# Side-chain swaps in a minibinder against a SocA-like Panacea domain protein

The target was an antitoxin SocA-like Panacea domain-containing protein from Pseudomonadota, and the binder was a three-helix minibinder of 70 residues.

Target sequence: MFTARKVAQMAAVFAKAQGGTINVLKLVKLLYLADREALSRHGFPISFDNVVAMPHGPVLSRTLDLINGFVDGPRGAQWDEWIGDREDHNVTLRRDFSRADLDELSDTDLEVINDVNSQFGKWDQWTLRNYTHDLKEWRDPSGSRVAIPDEEILIALGRDAKEAAALAQEIQTQRDFDRVLSSL

Starting binder sequence: MTRDEEPERFWKKLLREIKEKYRNGEISADEAIEAFEEIIEIAEKVESEVYKKLIKAARKAIEEIKRELR

This is the structural model for those sequences.
């Protein structure tokens, strides 16, 4: 299920690992790589956000809007509990936290996030941008956000076509169920 | 948790949350019925054995709510 609170906690883990302030382009790429790694390992993402292609590579679409401060109301407030407003190219962790405070993240989710941080956390934002920009699922979007289907990400990760289609259908079914619940 | 258990655990939680919202007065009977009907419609489109139990449970929940209204 996608929630602003869940992606805020994901971002908080990465921001804390960087000492409390993190470059926005770097954060955006680490968040995508965390979802991509969960897709690889488990066949489902952490955030359940929509993946879109942008000129600088794939991103989590609703999460990018939260990072940039384009989301008002309860969702913006859930994000703002954890992450400060974007200033220039950075965001700042708003609060410290223990494992128990990360109640939107399972142990499995956190394991993936920590492993992504171990592999990519010391890379600069442009190295991360070039890496994710060169991933097989990315297509040049002609200047606007273009959807990247979950199936194409799964194929890029090496799943066969039948398995990728089945997993993508399950992910989309869960997104559709979440939409029903969120409307209530 | 295994991949085979994930869909069932997920839709059981989904149904429970709708029932709780109805039982605690956050949504009306009509809103709960409409939500369960949308879930059935989504699940039927997939045509998967995984969701046959979900469809049955959602239909039962609709019937129970309608009985309470009589």
């Amino acid at each position: 299920m996608f929630t602003a609170r869940k992606v805020a906690q994901m971002a908080a883990v990465f921001a804390k690992a960087q000492g409390g302030t993190i470059n926005v382009l770097k954060l955006v790429k680490l968040l995508y790589l965390a979802d991509r790694e969960a897709l690889s390992r488990h066949g489902f993402p952490i955030s359940f956000d929509n993946v879109v292609a942008m000129p600088h590579g794939p991103v989590l679409s609703r999460t990018l809007d939260l990072i940039n401060g384009f989301v008002d109301g309860p969702r913006g407030a859930q994000w703002d509990e954890w992450i400060g407003d974007r200033e220039d190219h950075n965001v700042t962790l708003r609060r410290d936290f223990s494992r128990a405070d990360l109640d939107e993240l399972s142990d499995t989710d956190l394991e993936v996030i920590n492993d992504v941080n171990s592999q990519f956390g010391k890379w600069d934002q442009w190295t991360l941008r070039n890496y994710t920009h060169d991933l097989k699922e990315w297509r040049d979007p002609s200047g606007s956000r273009v959807a990247i289907p979950d199936e194409e990400i799964l194929i890029a990760l090496g799943r066969d076509a039948k398995e990728a289609a089945a997993l993508a259908q399950e992910i989309q079914t869960q997104r559709d169920f979440d939409r029903v619940l969120s409307s209530l | 948790m295994t991949r085979d258990e994930e869909p069932e655990r997920f839709w059981k939680k989904l149904l429970r949350e709708i029932k709780e919202k109805y039982r605690n007065g956050e949504i009306s009977a009509d809103e709960a019925i409409e939500a369960f009907e949308e879930i059935i419609e989504i699940a039927e489109k997939v045509e998967s054995e995984v969701y046959k139990k979900l469809i049955k449970a959602a239909r039962k929940a609709i019937e129970e709510i309608k009985r309470e209204l009589r």

The site lay mostly along a helical stretch near the target's C-terminus, comprising Leu167, Glu170, Thr173, Gln174, Asp176, Phe177, Val180 and Leu181. Target loops added residues including Phe44, Phe48 and the terminal Leu184.

All structures and effects on binding were computational predictions, and none was measured. Each variant was built from the incumbent, the best design up to that point, and compared with it. Swaps always refer to binder residues.

## 1. Leu14→Glu and Ala43→Gly

Checked in silico, Leu14→Glu with Ala43→Gly looked like a downgrade, and the starting design stayed. In helix 1, Leu14 had rested against target Phe177 and Leu181. Glutamate kept those neighbours and reached target Met1, but brought a charge onto a hydrophobic surface. In helix 2, glycine grazed target Phe177 as alanine had. Either partial burial of the charge or glycine's tendency to loosen helices could have caused the decline.

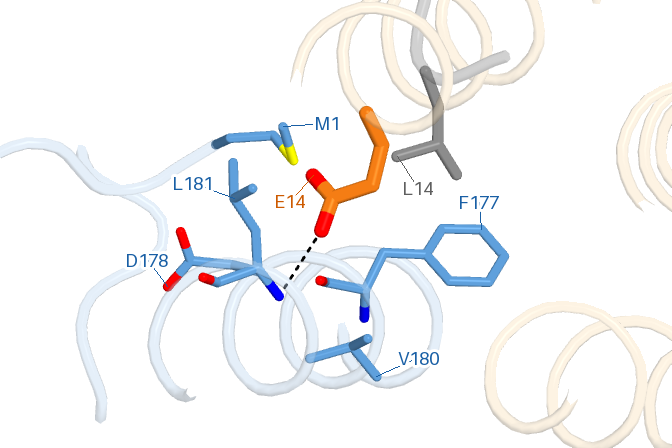
Leu14→Glu, with the old side chain in gray, the new one in orange, and target residues including Met1, Phe177 and Leu181 in blue. The close-ups each come from a single predicted structure, whose polar contacts are dashed; a bond that most other predictions lack is treated as absent in the text.

## 2. Leu54→Ala

The Leu54→Ala variant was predicted to bind about as well as the incumbent and was not adopted. Leu54 had reached from helix 3 to target Phe177, whereas the shorter alanine made no lasting contact with the target. That piece of packing appeared dispensable, perhaps because other binder side chains also surrounded the ring.

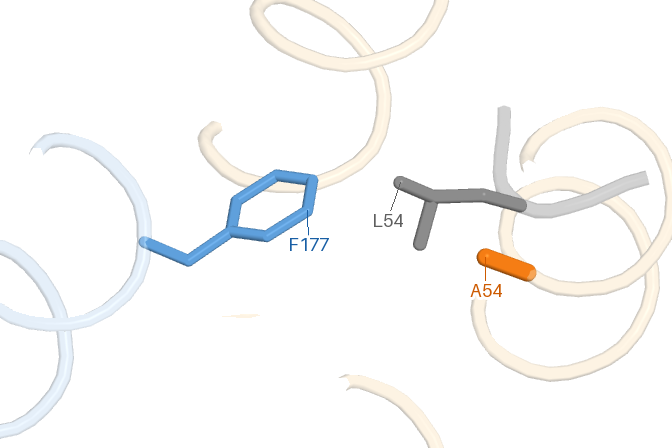
Leu54→Ala beside target Phe177.

## 3. Pro7→Ile

For Pro7→Ile, the computed binding call was an improvement, making this variant the incumbent. Proline, in helix 1, had only brushed target Glu170, while isoleucine packed against both Glu170 and Phe44. Nearby, binder Arg3 gained contact with target Phe44, and binder Phe10 traded target Phe177 for Phe44 and Phe48. Isoleucine offers more hydrophobic surface and restores the backbone NH that proline lacks, so it may have helped both the packing and the helix.

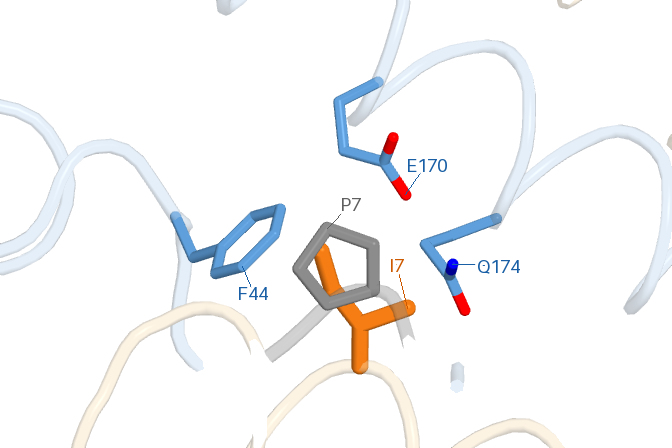
Pro7→Ile with target Phe44, Glu170 and Gln174.

## 4. Arg3→His and Ile42→Lys

With Arg3→His and Ile42→Lys, predicted affinity fell sharply, and the pair was dropped. In helix 1, His3 kept arginine's contact with target Phe44 and added a hydrogen bond to Glu170. In helix 2, Ile42 had covered target Asp176 and Phe177; lysine formed a salt bridge with the aspartate but left the ring. Binder Phe10 also lost target Phe44 and Gln174, and binder Tyr51 lost its hydrogen bond to target Glu170. The new polar contacts apparently did not repay these losses, though this variant alone could not separate the swaps.

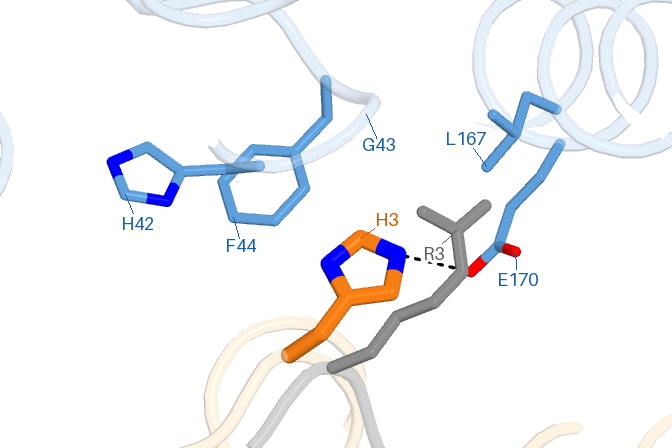
Arg3→His near target Phe44, Leu167 and Glu170.

## 5. Glu38→Asp and Ile39→Leu

In silico, Glu38→Asp with Ile39→Leu looked like a step down, so the incumbent held. Both helix 2 positions kept their target partners: Val180 for residue 38, and Phe177 and Val180 for residue 39. Farther away, binder Glu6 gained target Phe44 as binder Ile7 lost it, and binder Tyr51 lost its hydrogen bond to target Gln174. Even conservative swaps alter length and branching, which may have changed how the binder sat.

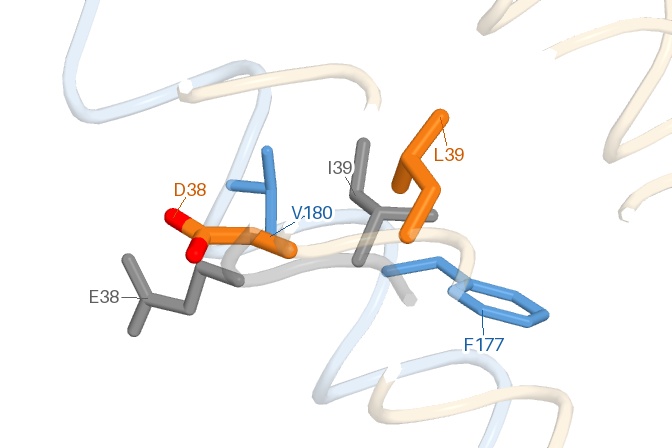
Glu38→Asp and Ile39→Leu with target Phe177 and Val180.

## 6. Arg3→His

As a lone swap, Arg3→His was modelled to give about as effective a binder as the incumbent, and it was not taken up. Histidine lay against target Phe44 just as arginine had, while binder Val46 lost touch with target Thr173. The neutral result pointed to Ile42→Lys as the likelier cause of the drop in variant 4.

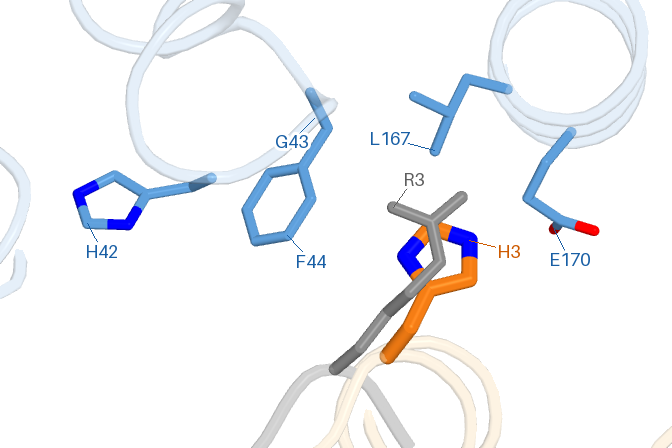
Arg3→His alongside target His42, Gly43, Phe44, Leu167 and Glu170.

## 7. Lys13→Pro and Ile27→Leu

The computed call on Lys13→Pro with Ile27→Leu was weakened binding, and neither swap was kept. Lys13, in helix 1, had formed a salt bridge with target Glu104, and proline made no stable contact. Loop residue 27 stayed against target Leu184. Binder Ile18, Lys21 and Tyr51 lost their packing against target Leu184, Leu181 and Glu170, respectively. A proline distorting the middle of the helix was a plausible cause, but the swaps were not tested separately.

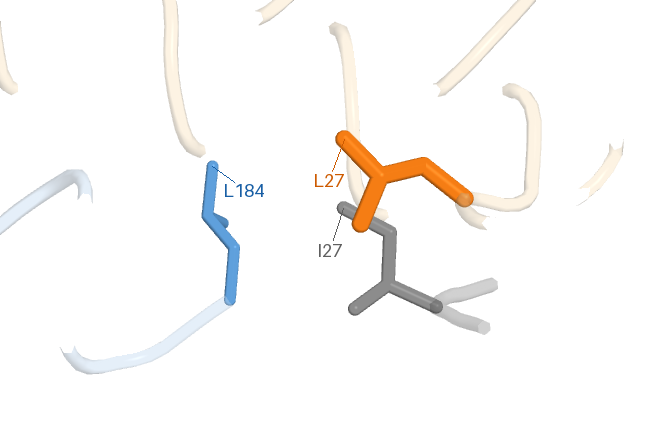
Ile27→Leu next to target Leu184.

## 8. Ile42→Lys

The Ile42→Lys variant's predicted affinity decreased greatly, leaving the incumbent in place. This time lysine retained isoleucine's contacts with target Asp176 and Phe177, without a salt bridge. Binder Ile7 and Tyr51 lost their contacts with target Glu170, which instead paired with binder Arg3, and binder Glu6 gained a hydrogen bond to target Ser106.

This swap was therefore sufficient for a large loss like that of variant 4. Lysine fared badly with or without the salt bridge, suggesting that the cost lay in replacing a branched hydrocarbon with a charged group beside the target's aromatic ring.

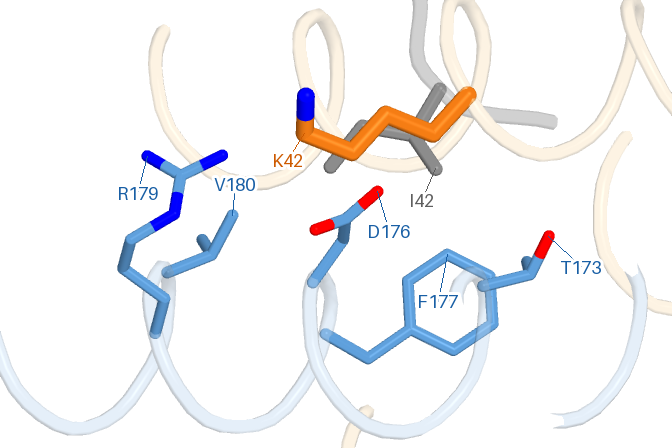
Ile42→Lys among target Thr173, Asp176, Phe177, Arg179 and Val180.

## 9. Arg9→Gln and Glu31→Arg

Checked computationally, Arg9→Gln with Glu31→Arg looked like a wash and was set aside. Arg9, in helix 1, had only skimmed target Ser106, and glutamine found no regular partner. In helix 2, Arg31 turned glutamate's marginal contact with target Leu184 into fuller packing. These positions on the rim seemed to matter little, unless their effects cancelled.

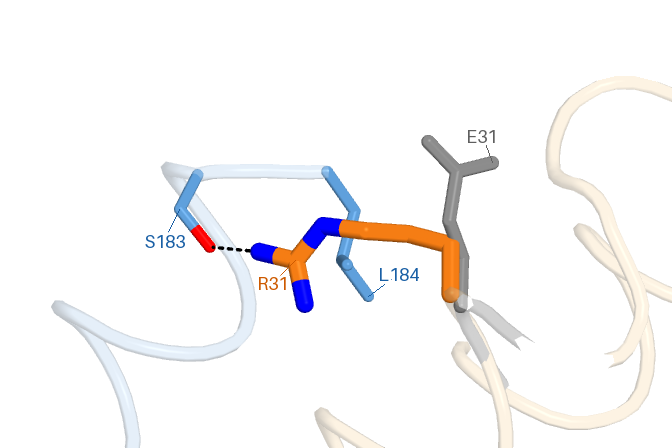
Glu31→Arg near target Ser183 and Leu184.

## 10. Ile7→Phe and Lys13→Leu

The variant carrying Ile7→Phe and Lys13→Leu was predicted to roughly match the incumbent and did not replace it. Phe7 stayed on target Phe44 and exchanged Glu170 for Gln174, while Leu13 gave up the salt bridge to target Glu104. Binder Arg3 gained a salt bridge to target Glu170, binder Tyr51 lost its hydrogen bond to that residue, and binder Phe10 lost target Phe44 and Gln174.

Position 7 thus seemed to accept a larger hydrophobic group. The Lys13 salt bridge also looked expendable here, making its loss a less likely explanation for variant 7.

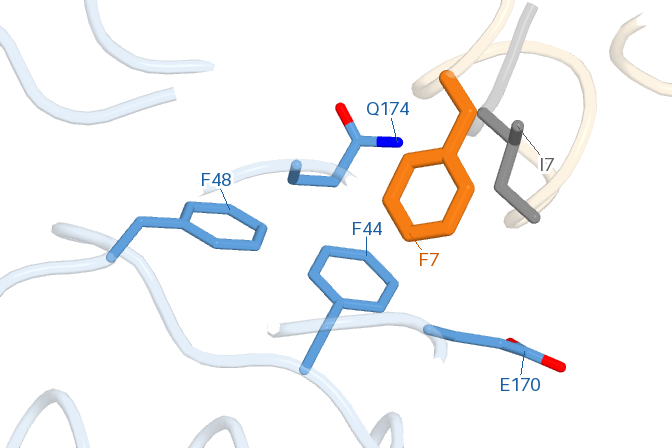
Ile7→Phe with target Phe44, Phe48, Glu170 and Gln174.

## 11. Met1→Leu

For Met1→Leu, computed binding was essentially unchanged, and the incumbent remained. Neither side chain engaged the target consistently from the binder's N-terminal loop, so little was apparently at stake in exchanging one hydrophobic residue for another.

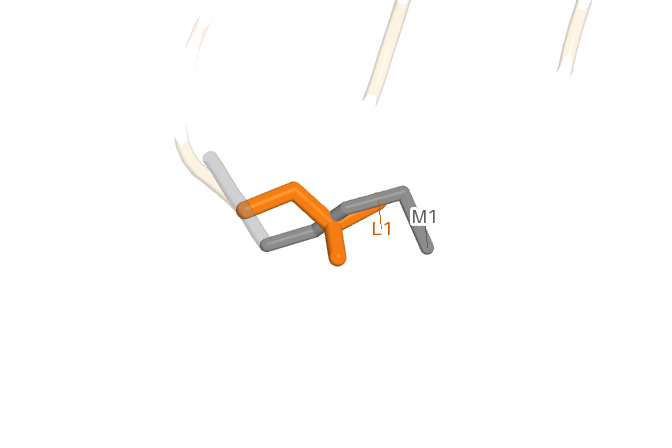
Met1→Leu in the binder, with no target residue close enough to draw.

## 12. Ala43→Lys

Predicted affinity dropped steeply with Ala43→Lys, and the swap was discarded. Alanine, in helix 2, had made only glancing contact with target Phe177. The lysine variant could not be placed reliably on the target, so there were no new contacts to interpret. One possibility was that a long, charged side chain did not fit the space occupied by a methyl group, disturbing either the helical bundle or the interface.

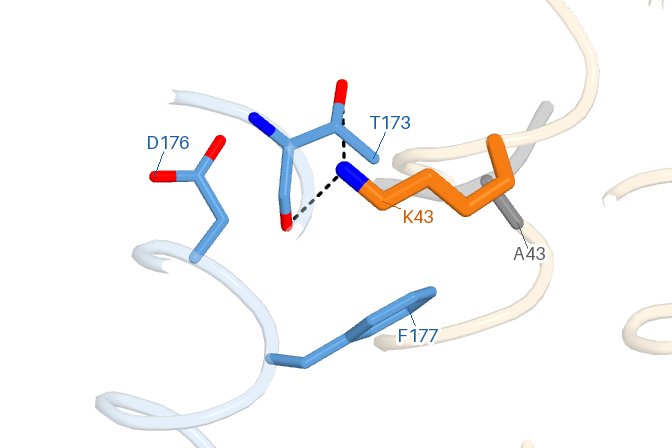
Ala43→Lys with target Thr173, Asp176 and Phe177.

## 13. Ile65→Val

In silico, Ile65→Val made no clear difference and was not carried forward. This helix 3 position had no persistent contact with the target before or after the swap. Valine keeps isoleucine's β-branching with one carbon fewer, a small change that the binder seemed to absorb.

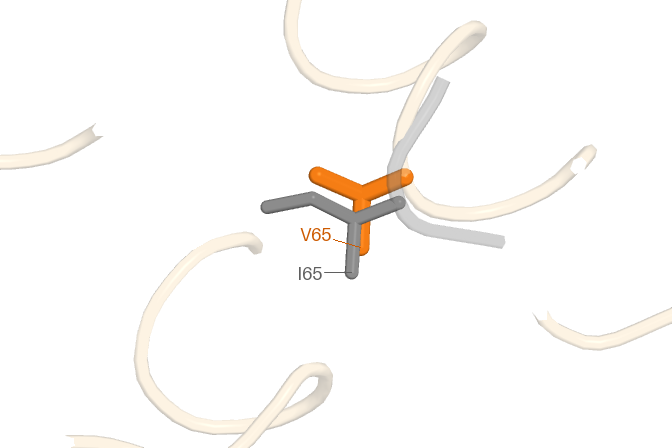
Ile65→Val, with no target residue near enough to be shown.

## 14. Arg3→His and Phe10→Arg

Together, Arg3→His and Phe10→Arg gave a stronger predicted binder, which became the incumbent. Where Arg3 had packed only against target Phe44, His3 also reached Leu167 and Glu170. Farther along helix 1, Arg10 kept phenylalanine's contacts with target Phe48 and Gln174 but released Phe44, which binder Glu6 now touched.

Arg3→His alone had been neutral, so the gain appeared to require Arg10, either by itself or in cooperation with histidine. Arginine can lie against an aromatic ring while keeping its charged tip hydrated, which may have suited this partly polar patch.

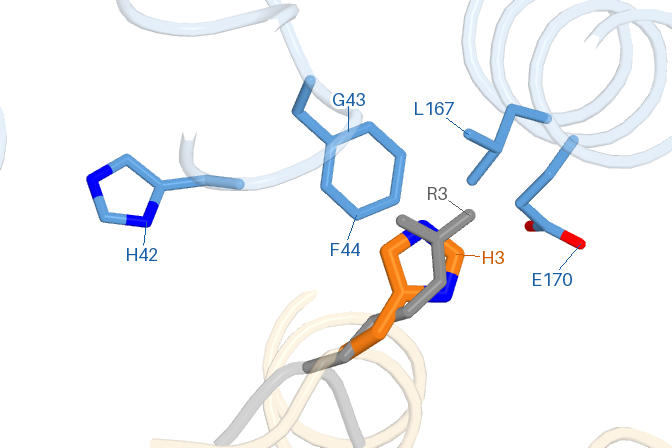
Arg3→His shown with target residues including Phe44, Leu167 and Glu170.

## 15. Met1→Leu and Val46→Met

The modelled binding call for Met1→Leu with Val46→Met was about level with the new incumbent, which stayed. Binder residue 1 still had no regular target partner. In helix 2, Val46 had touched target Thr173, and the longer methionine extended to Gln169 and Glu170 as well. Binder His3, however, lost target Leu167 and Glu170, so packing gained in one place may have been offset in another.

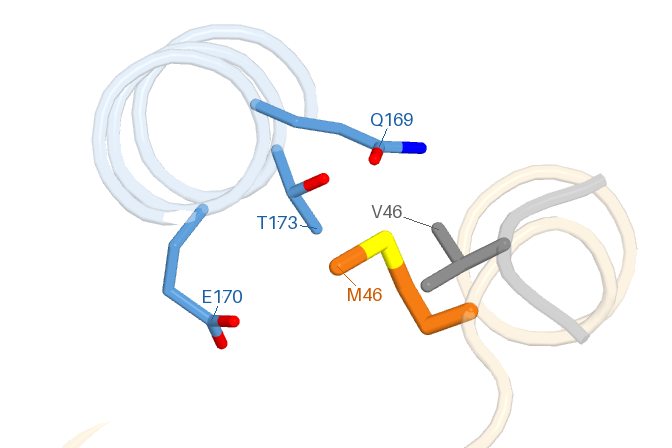
Val46→Met beside target Gln169, Glu170 and Thr173.

## 16. Met1→Leu

Predicted affinity was maintained when Met1→Leu was made alone on the updated incumbent, and the swap was not retained. As in variant 11, neither methionine nor leucine settled against the target, consistent with a chain end lying outside the interface.

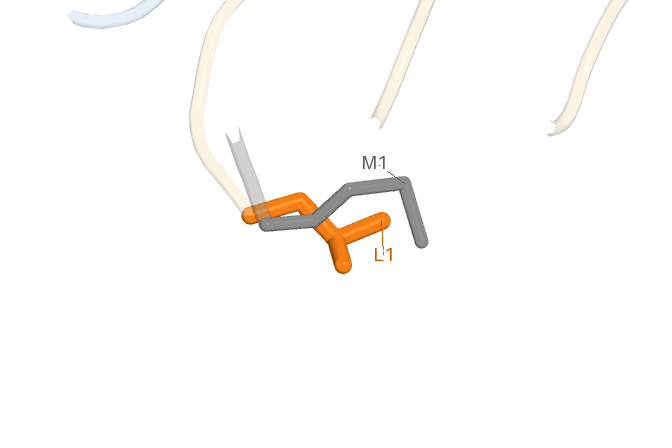
The binder's Met1→Leu swap, with no target residue in drawing range.

## 17. Ile39→Trp

Checked in silico, Ile39→Trp looked like a severe downgrade and was rejected. Tryptophan kept isoleucine's packing from helix 2 against target Phe177 and Val180, and added a hydrogen bond to the Phe177 backbone. Binder Ile18 gained target Leu181, while binder Tyr51 lost target Thr173. These contacts did not explain so large a drop. The bulky indole may have strained a closely fitted position, a reading compatible with the decline in variant 5, which had also changed the shape here.

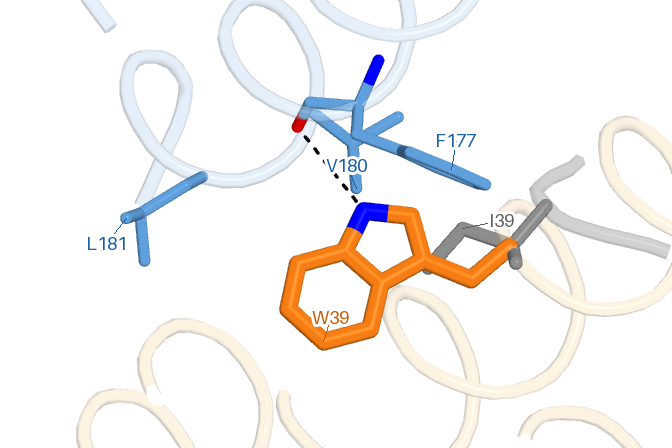
Ile39→Trp with target Phe177, Val180 and Leu181.

## The final design and what the target favoured

The best design was variant 14, which carried Arg3→His, Pro7→Ile and Phe10→Arg. It was predicted to bind far better than the starting design, and its interface was modelled with confidence.

Final binder sequence: MTHDEEIERRWKKLLREIKEKYRNGEISADEAIEAFEEIIEIAEKVESEVYKKLIKAARKAIEEIKRELR

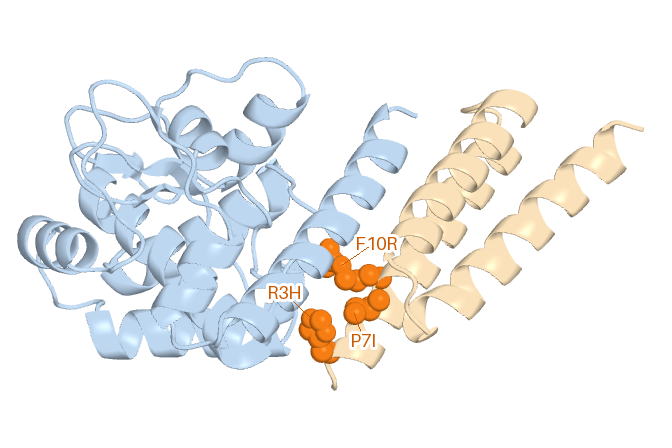
The whole final complex, with the target in pale blue, the binder in pale orange and the side chains that differ from the start as orange spheres.

The predictions favoured a closely fitted hydrophobic centre, with binder Leu14, Ile39 and Ile42 gathered around target Phe177, Val180 and Leu181. The evidence was clearest for the isoleucines, since Leu14 was changed only as part of a pair. Binder Tyr51 packed alongside and hydrogen-bonded to target Glu170 and Gln174, though it was never swapped. Binder Ile18, Ile27 and Ala35 covered target Leu184.

The predicted gains came from early in helix 1, facing target Phe44, Phe48 and Glu170. There the modelling preferred a sizeable hydrophobic residue to proline at binder position 7, and favoured arginine at 10 together with histidine at 3. The swaps tried at binder positions 1, 9, 31, 46, 54 and 65 made little difference.

The predictions argued most strongly against lysine at binder positions 42 or 43 and tryptophan at 39. Paired swaps also cast doubt on a charge at 14 and on proline or glycine within the helices. Added hydrogen bonds and salt bridges did not rescue variants with an altered centre, where the favoured choices remained branched aliphatic side chains at 39 and 42 and a small alanine at 43.